The binder studied here, a nanobody, covers a mostly helical surface on a tetratricopeptide repeat protein from Victivallis vadensis, where small alanine side chains lie among charged lysines and glutamates.

Target sequence: MKKLWMILGIACLCTGLFAETQEEKLARLEKKIDQLEKAVQPLLAQQKKQEITQEQQKEARKRMGKDSGNYSREQLREIEQMYQAWRKVPETERIASLKALAAKYPKSNRAGCAWLYAARWEKPGKTQIEDLKRAIDEFGDCRYGDGVQVGAYARFALGKLLEKDGKKEEAQKYFNELKTSFPNAIDHSGNLLIERL

Starting nanobody: QVQLQESGGGLVQAGGSLRLSCAVSGITSSSAVSYWYRQAPGKQRELVAIILISGKTFYADSAKGRFTISRDNTKNTVYLQMDNLKPEDTAVYYCNARRRSESYWGQGTQVTVSS

In silico complex, binder last:
């Protein structure tokens, strides 16, 4: 009689412990689901970043393709040669080399890329501000092969420069243009410009 | 103090010529990259010509072999020879010199080309 009661008592304790363990199991499963969701969020964010970058790179190829409507095959070859050669030019002449491309072939996609690179190489001051404004106004539809758009990046850079200079209202104008007109524009690392404001 | 002073602007009829001068003081002009820019009313300043320290030259598409940038080291002066002028060339012309990270601007000289 006592042996059966002790066996039923052990089974009842195991059932009682199993009922409390079942509730503890559910709580642990909920925590594991939370942990998995937290682990998945970075992967989903990275996938979205890749999709945005690929779309921006597609737009960059479209923009580059338009140059054949303005320039002959010989001119397109010279544009590319001038663009690729800037690294081989002495440092003291790199800005001039980049600006020379933009002056000779102002309708080319590479002209805007070269102009923005020259503008970013400028010392902070009036010349850099004016060059960034021209990047916005004349070269805004030009795109780097990595998907960066000249007009969007120039707004970001100019806005940051003006903010440092204490001109917060003017800087906010360019940041607002980024948010409304360029929500998917990226930097050279593929990060959204609007997330860097 | 580095100073750039433009001169040689004025009124000229279409098809005519002008020679702009940029007198440079405070630096040696041959130690800097020199530029000519122009700005028409209501437009942004645009690059017209470049002369490198080496003497190599580059020109904007709009100059189309009509303009020649040069340097006279004995006078420390940069020139822009403008031939076959068109009404579209009407602008204030600025010289700019760049030595390393420093950029210097002149005050500008007016060029007006009548039709």
């Amino acid at each position: 009689m006592k042996k059966l009661w002790m066996i039923l008592g052990i089974a009842c304790l195991c059932t009682g412990l199993f009922a409390e363990t079942q509730e503890e199991k559910l709580a642990r499963l909920e925590k594991k689901i939370d942990q998995l969701e937290k682990a998945v969020q970075p992967l989903l964010a990275q996938q979205k970043k890749q999709e945005i970058t690929q779309e921006q790179q597609k737009e960059a190829r479209k923009r580059m393709g338009k140059d054949s409507g303005n320039y002959s095959r010989e001119q397109l070859r010279e544009i590319e040669q001038m663009y690729q050669a800037w690294r081989k030019v002495p440092e003291t002449e790199r800005i001039a080399s980049l600006k020379a491309l933009a002056a000779k072939y102002p309708k080319s996609n590479r002209a805007g890329c070269a102009w923005l690179y020259a503008a970013r190489w400028e010392k902070p001051g009036k010349t850099q501000i004016e060059d960034l404004k021209r990047a916005i106004d004349e070269f805004g539809d030009c795109r780097y092969g990595d998907g960066v758009q000249v007009g969007a990046y120039a707004r970001f850079a100019l806005g940051k420069l003006l903010e440092k200079d204490g001109k917060k209202e003017e800087a906010q104008k360019y940041f607002n243009e980024l948010k409304t007109s360029f929500p998917n524009a990226i930097d050279h690392s593929g990060n959204l410009l609007i997330e860097r404001l | 103090q580095v100073q750039l002073q433009e001169s040689g602007g004025g009124l000229v009829q279409a098809g005519g010529s002008l020679r702009l001068s940029c007198a440079v003081s405070g630096i040696t002009s041959s130690s800097a990259v020199s530029y000519w820019y122009r700005q028409a009313p209501g437009k942004q300043r645009e690059l017209v010509a470049i002369i490198l320290i080496s003497g190599k030259t580059f020109y904007a598409d709009s100059a189309k072999g009509r303009f020649t940038i040069s340097r006279d080291n004995t006078k420390n002066t940069v020139y822009l020879q403008m031939d076959n002028l068109k009404p579209e060339d009407t602008a204030v012309y600025y010289c700019n010199a760049r030595r390393r990270s420093e950029s210097y601007w002149g005050q500008g000289t007016q060029v007006t080309v009548s039709s």

Every structure and binding effect below is computed, not measured. Residues are numbered sequentially along each chain, not by an antibody scheme. Each mutant makes one swap in the nanobody and is compared with the baseline, the best design so far.

## Leu52→Arg

Problem: Leu52 in CDR2 rests against target Glu93. What does arginine do here?

Solution: Predicted affinity is far lower, and no reliable binding pose emerges. The nearby glutamate apparently cannot offset the cost of confining a charged group in the interface.

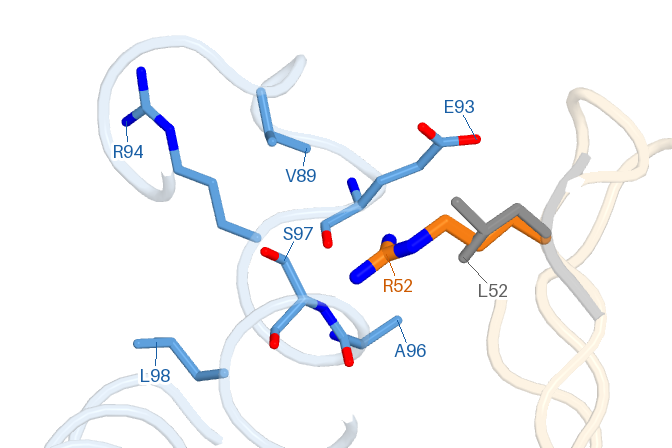
Leu52→Arg laid onto the baseline pose, with the old side chain gray, the new one orange and target residues, including Glu93, Ala96 and Ser97, blue. Throughout, dashed lines are the polar contacts of just the one model drawn; only those that persist from model to model count as bonds in the text.

## Ser103→Met

Problem: The binder's Ser103, in CDR3, grazes target Thr127. How does methionine compare?

Solution: It underperforms in silico, and its placement on the target is uncertain. The longer side chain may be hard to accommodate.

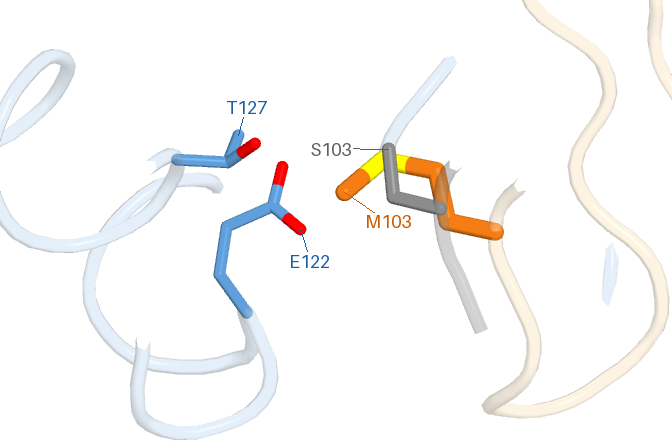
Ser103→Met beside target Glu122 and Thr127.

## Ser101→Gly

Problem: Ser101 in CDR3 only brushes target Lys123. What follows from a swap to glycine?

Solution: Computed binding goes up, and this mutant becomes the baseline. Contact with Lys123 stays marginal and does not explain the gain; glycine may let the loop bend more comfortably.

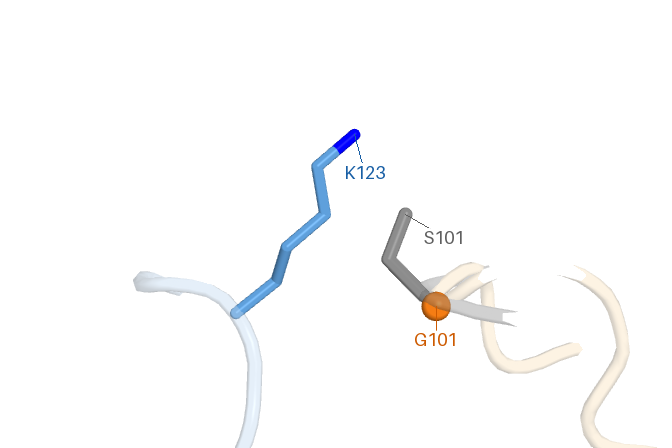
Ser101→Gly near target Lys123.

## Phe58→Tyr

Problem: Phe58 in CDR2 lies against target Ala100. Does tyrosine's added hydroxyl matter?

Solution: Predicted affinity is about the same, so the baseline stands. Tyrosine also covers Ala100, which suggests the hydroxyl adds little.

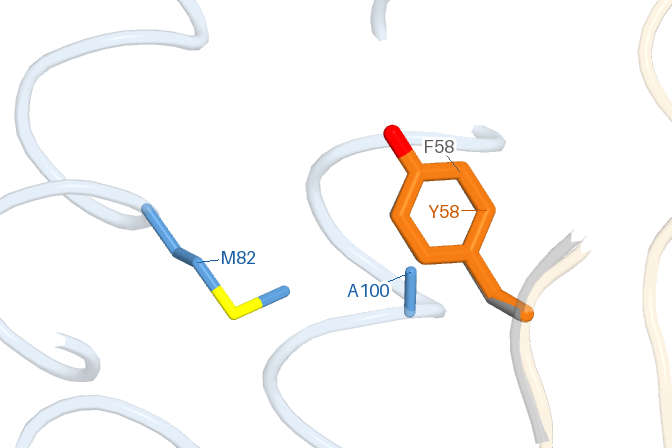
Phe58→Tyr with target Met82 and Ala100.

## Leu52→Met

Problem: The binder's Leu52 contacts target Glu93. What happens with methionine in its place?

Solution: The swap is predicted to boost binding and is kept. Met52 reaches target Ala96 and Ser97 as well as Glu93. Nearby, binder Val33 settles against Glu93 and Ala96, and binder Ser54 gains a backbone hydrogen bond to Glu93. The flexible, unbranched chain probably fits the helix more closely.

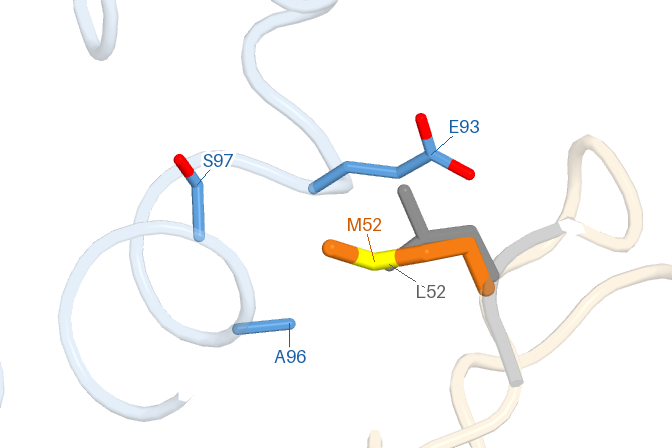
Leu52→Met with target Glu93, Ala96 and Ser97.

## Phe58→Lys

Problem: Binder Phe58 now touches target Met82 and Ala100. How does lysine fare there?

Solution: It is far inferior by the score, with no dependable model of the complex. The likely cause is a charge placed against two nonpolar side chains.

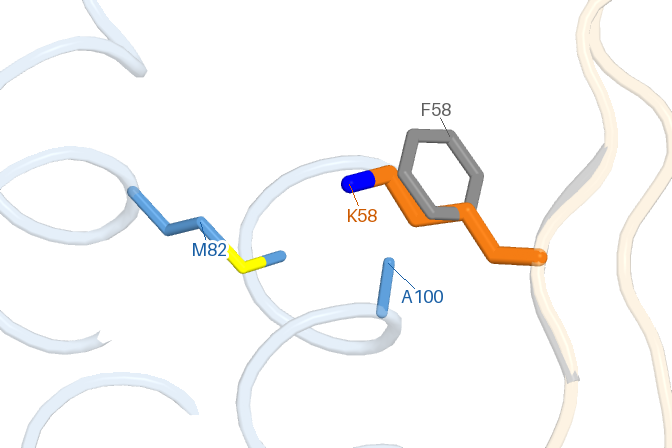
Phe58→Lys overlaid on the baseline pose by target Met82 and Ala100.

## Met52→Arg

Problem: Binder Met52 spans target Glu93, Ala96 and Ser97. What is the effect of arginine in this setting?

Solution: Computed binding goes down sharply, and the nanobody finds no convincing pose. As before, this spot seems unsuited to a large, positively charged group.

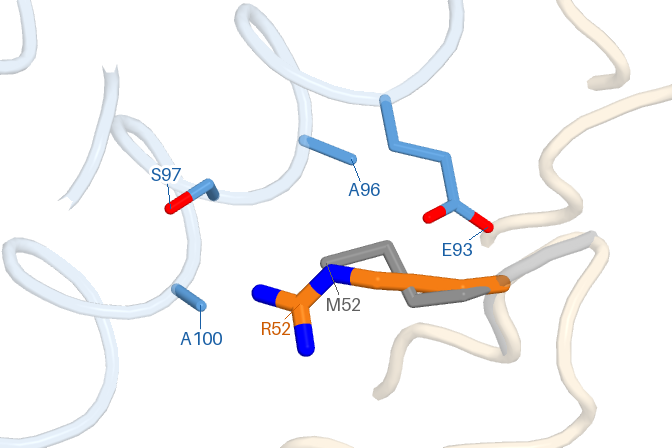
Met52→Arg superimposed on the baseline pose at target Glu93, Ala96 and Ser97.

## Tyr59→Asp

Problem: Tyr59 in CDR2 skims target Ala103 and Lys104. What does aspartate bring?

Solution: The mutant outperforms in silico and is the new baseline. Asp59 makes only a glancing contact with Lys104, and binder Glu102 loses its packing against target Lys123, so the contacts do not explain the result. Longer-range attraction between the aspartate and target lysines is one possibility.

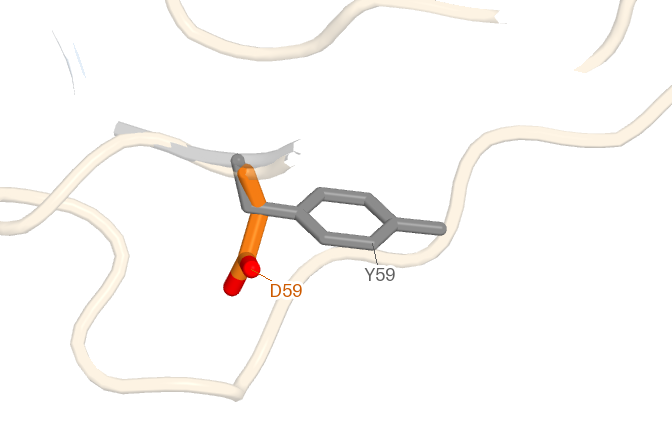
Tyr59→Asp, with no target residue close enough to draw.

## Arg100→Glu

Problem: The binder's Arg100, in CDR3, scarcely meets target Lys123. What does reversing its charge with glutamate do?

Solution: Computed binding holds steady, and the swap is not kept. Glutamate stays at the fringe of Lys123, probably too peripheral for its charge to count.

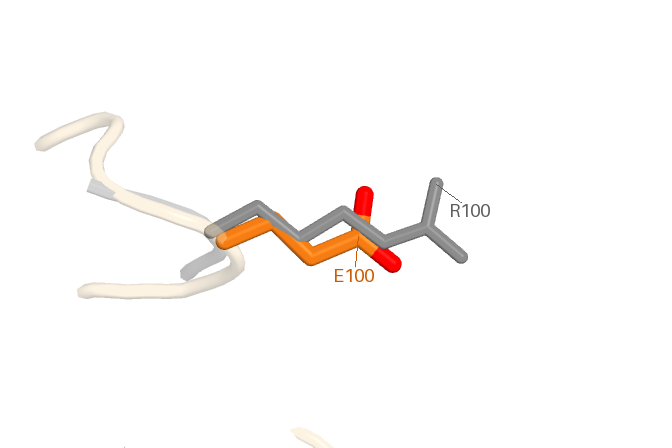
Arg100→Glu, with no target residue within drawing range.

## Met52→Leu

Problem: Binder Met52 lies along target Glu93, Ala96 and Ser97. What if it reverts to leucine?

Solution: Predicted affinity is lower, so methionine stays. Leucine touches Glu93 alone, supporting the idea that methionine's reach along the helix matters.

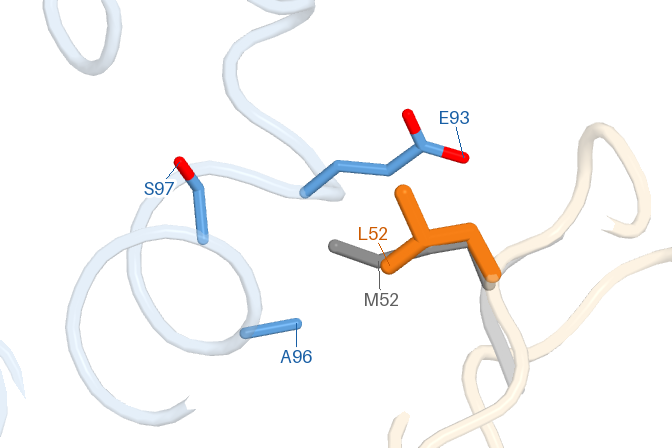
Met52→Leu beside target Glu93, Ala96 and Ser97.

## Met52→Lys

Problem: Lysine, like methionine, is long and unbranched. How does it do in place of binder Met52, against target Glu93, Ala96 and Ser97?

Solution: It is predicted to diminish binding greatly, and no trustworthy pose results. Since the shapes are similar, charge is the probable cause.

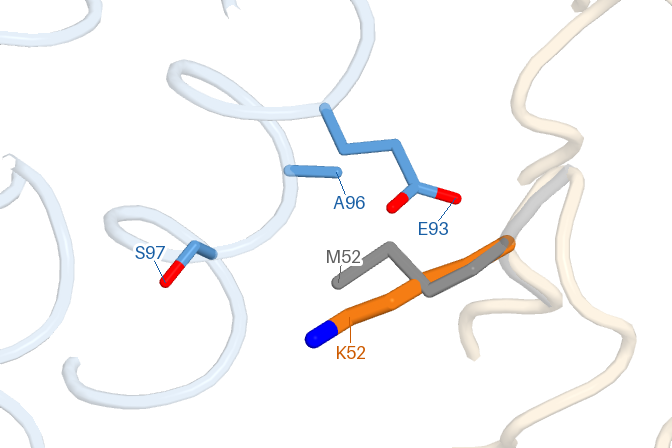
Met52→Lys placed on the baseline pose with target Glu93, Ala96 and Ser97.

## Ser29→Ala

Problem: Ser29 in CDR1 has no consistent contact with the target. Does alanine change anything?

Solution: The two are about level by the score, and serine remains. Alanine makes no lasting contact either, which presumably explains the tie.

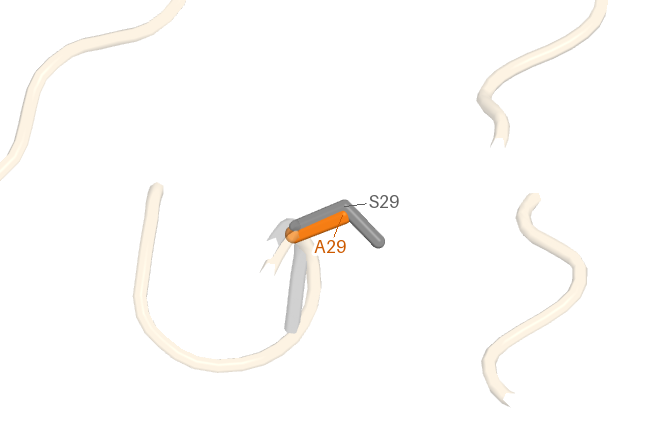
Ser29→Ala, with no target residue near enough to show.

## Arg98→Leu

Problem: Arg98 in CDR3 leans on target Ile95 and forms a salt bridge with target Glu122. What comes of a swap to leucine?

Solution: The mutant is superior by the score and becomes the baseline. Leu98 gives up the salt bridge but keeps the Ile95 contact, while binder Glu102 regains its packing against target Lys123. Leucine may be the better partner for isoleucine, and exposed salt bridges often contribute little because water competes for both charges.

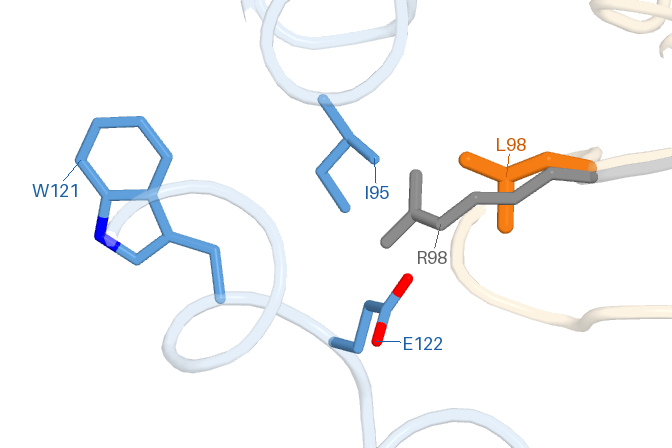
Arg98→Leu with target Ile95, Trp121 and Glu122.

## Met52→Trp

Problem: Binder Met52 covers target Glu93, Ala96 and Ser97. How does the larger tryptophan compare?

Solution: It underperforms in silico by a wide margin. Trp52 keeps Glu93 and Ala96 but misses Ser97, and binder Ile53 loses its packing and backbone hydrogen bond with Glu93. Binder Ile50 trades target Lys99 for Ala96, while binder Phe58 picks up target Ala103 and Lys104. The bulky ring seems to shift CDR2 out of position.

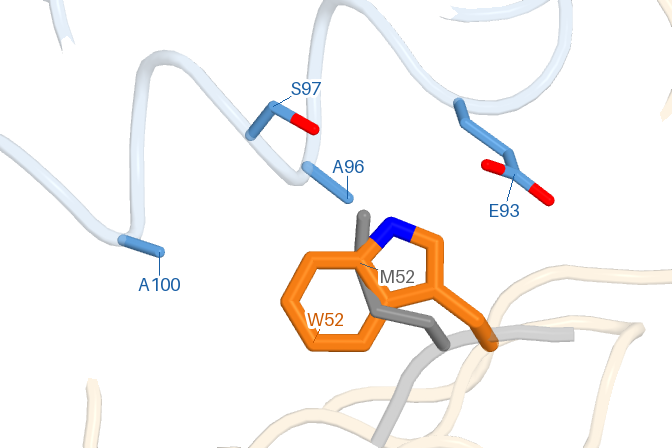
Met52→Trp among target Glu93, Ala96, Ser97 and Ala100.

## Lys56→Arg

Problem: Lys56 in CDR2 makes no stable target contact. What does arginine do?

Solution: Predicted affinity hardly moves, leaving the baseline as it is. Arginine keeps the charge and also finds no regular partner, so the target likely sees little difference.

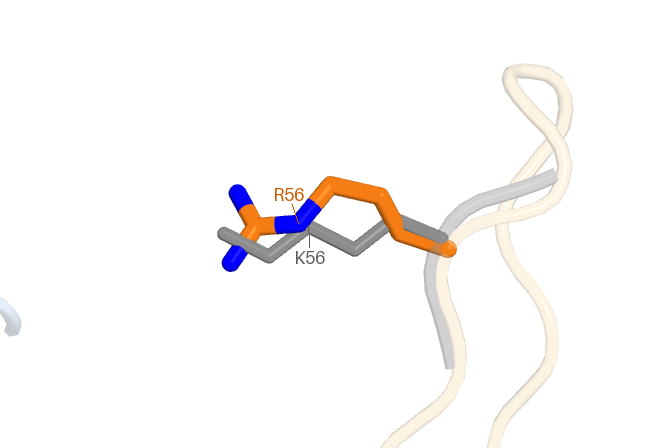
Lys56→Arg, with no target residue close enough to appear.

## Val33→Thr

Problem: Val33 in CDR1 sits against target Glu93 and Ala96. What happens with threonine, similar in shape but polar?

Solution: Computed binding is essentially unchanged, and valine is retained. Threonine makes the same contacts, hinting that shape counts for more than polarity here.

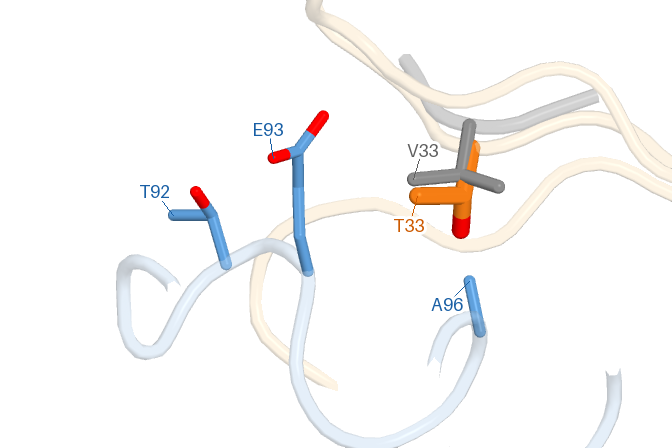
Val33→Thr next to target Thr92, Glu93 and Ala96.

## Tyr35→Arg

Problem: Tyr35 in CDR1 presses on target Ala96. How does arginine fare?

Solution: Predicted affinity is much lower, and the complex cannot be modelled with confidence. Arginine probably covers the alanine poorly and may be repelled by nearby target Lys99.

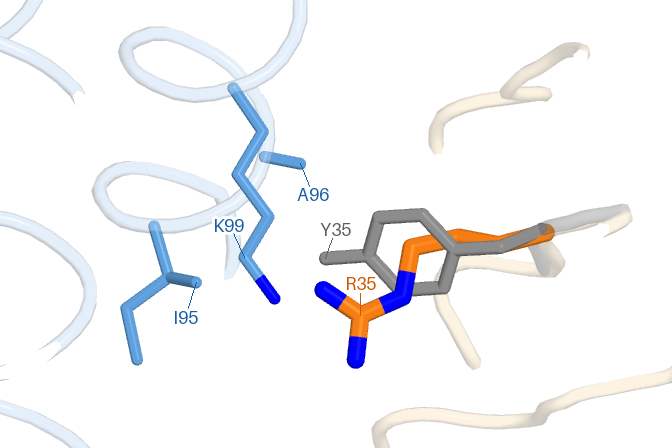
Tyr35→Arg laid onto the baseline pose near target Ile95, Ala96 and Lys99.

## Phe58→Val

Problem: Binder Phe58 contacts target Met82 and Ala100. What is the result of shrinking it to valine?

Solution: The mutant roughly matches the baseline in silico and is not adopted. Val58 keeps Ala100 but not Met82, and binder Met52 loses target Ser97. Taken with tyrosine and lysine, this suggests that uncharged cover for Ala100 matters more than a ring.

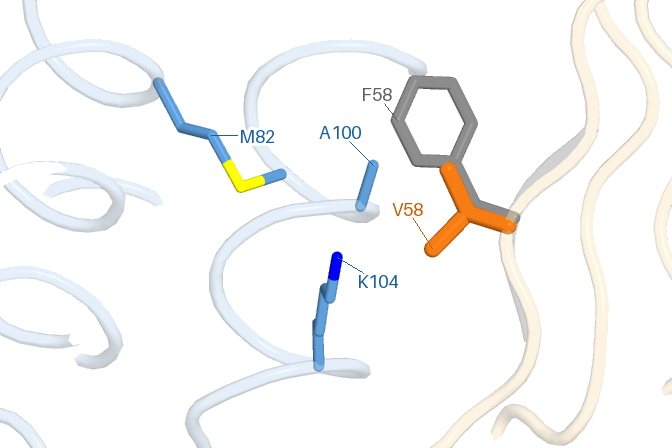
Phe58→Val with target Met82, Ala100 and Lys104.

## The resulting design

The best design carries Leu52→Met + Tyr59→Asp + Arg98→Leu + Ser101→Gly. Its predicted affinity is far higher than the starting nanobody's, and its interface is modelled with confidence.

Final sequence: QVQLQESGGGLVQAGGSLRLSCAVSGITSSSAVSYWYRQAPGKQRELVAIIMISGKTFDADSAKGRFTISRDNTKNTVYLQMDNLKPEDTAVYYCNALRRGESYWGQGTQVTVSS

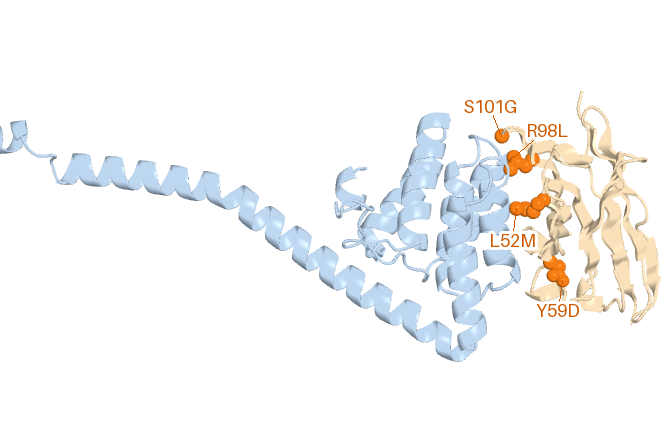
The whole final complex, with the target pale blue, the binder pale orange and the side chains that differ from the start as orange spheres.

## What the target wants

The predictions favor uncharged, largely nonpolar side chains over the target stretch from Glu93 to Ala103. Binder Val33 and Tyr35 cover Ala96, Leu47 and Ile50 lie along Lys99, and Leu98 meets Ile95. Methionine is the best residue tried at binder position 52, where its neighbors Ile53 and Ser54 make backbone hydrogen bonds to target Glu93. Position 58 accepts phenylalanine, tyrosine or valine, and position 33 valine or threonine.

Polar contacts complete the modelled interface, though no swap tests them directly. Binder Tyr37, Gln44, Asp61 and Trp105 hydrogen-bond to target Lys99, Asp137, Ala103 and Thr127, respectively, and binder Arg45 and Glu102 form salt bridges with target Glu130 and Lys123. At the rim, binder Asp59 and Gly101 are favored for reasons the contacts leave open.

The predictions disfavor tryptophan at binder position 52, methionine at 103, and positive charge at 35, 52 or 58, even where a target glutamate lies close by.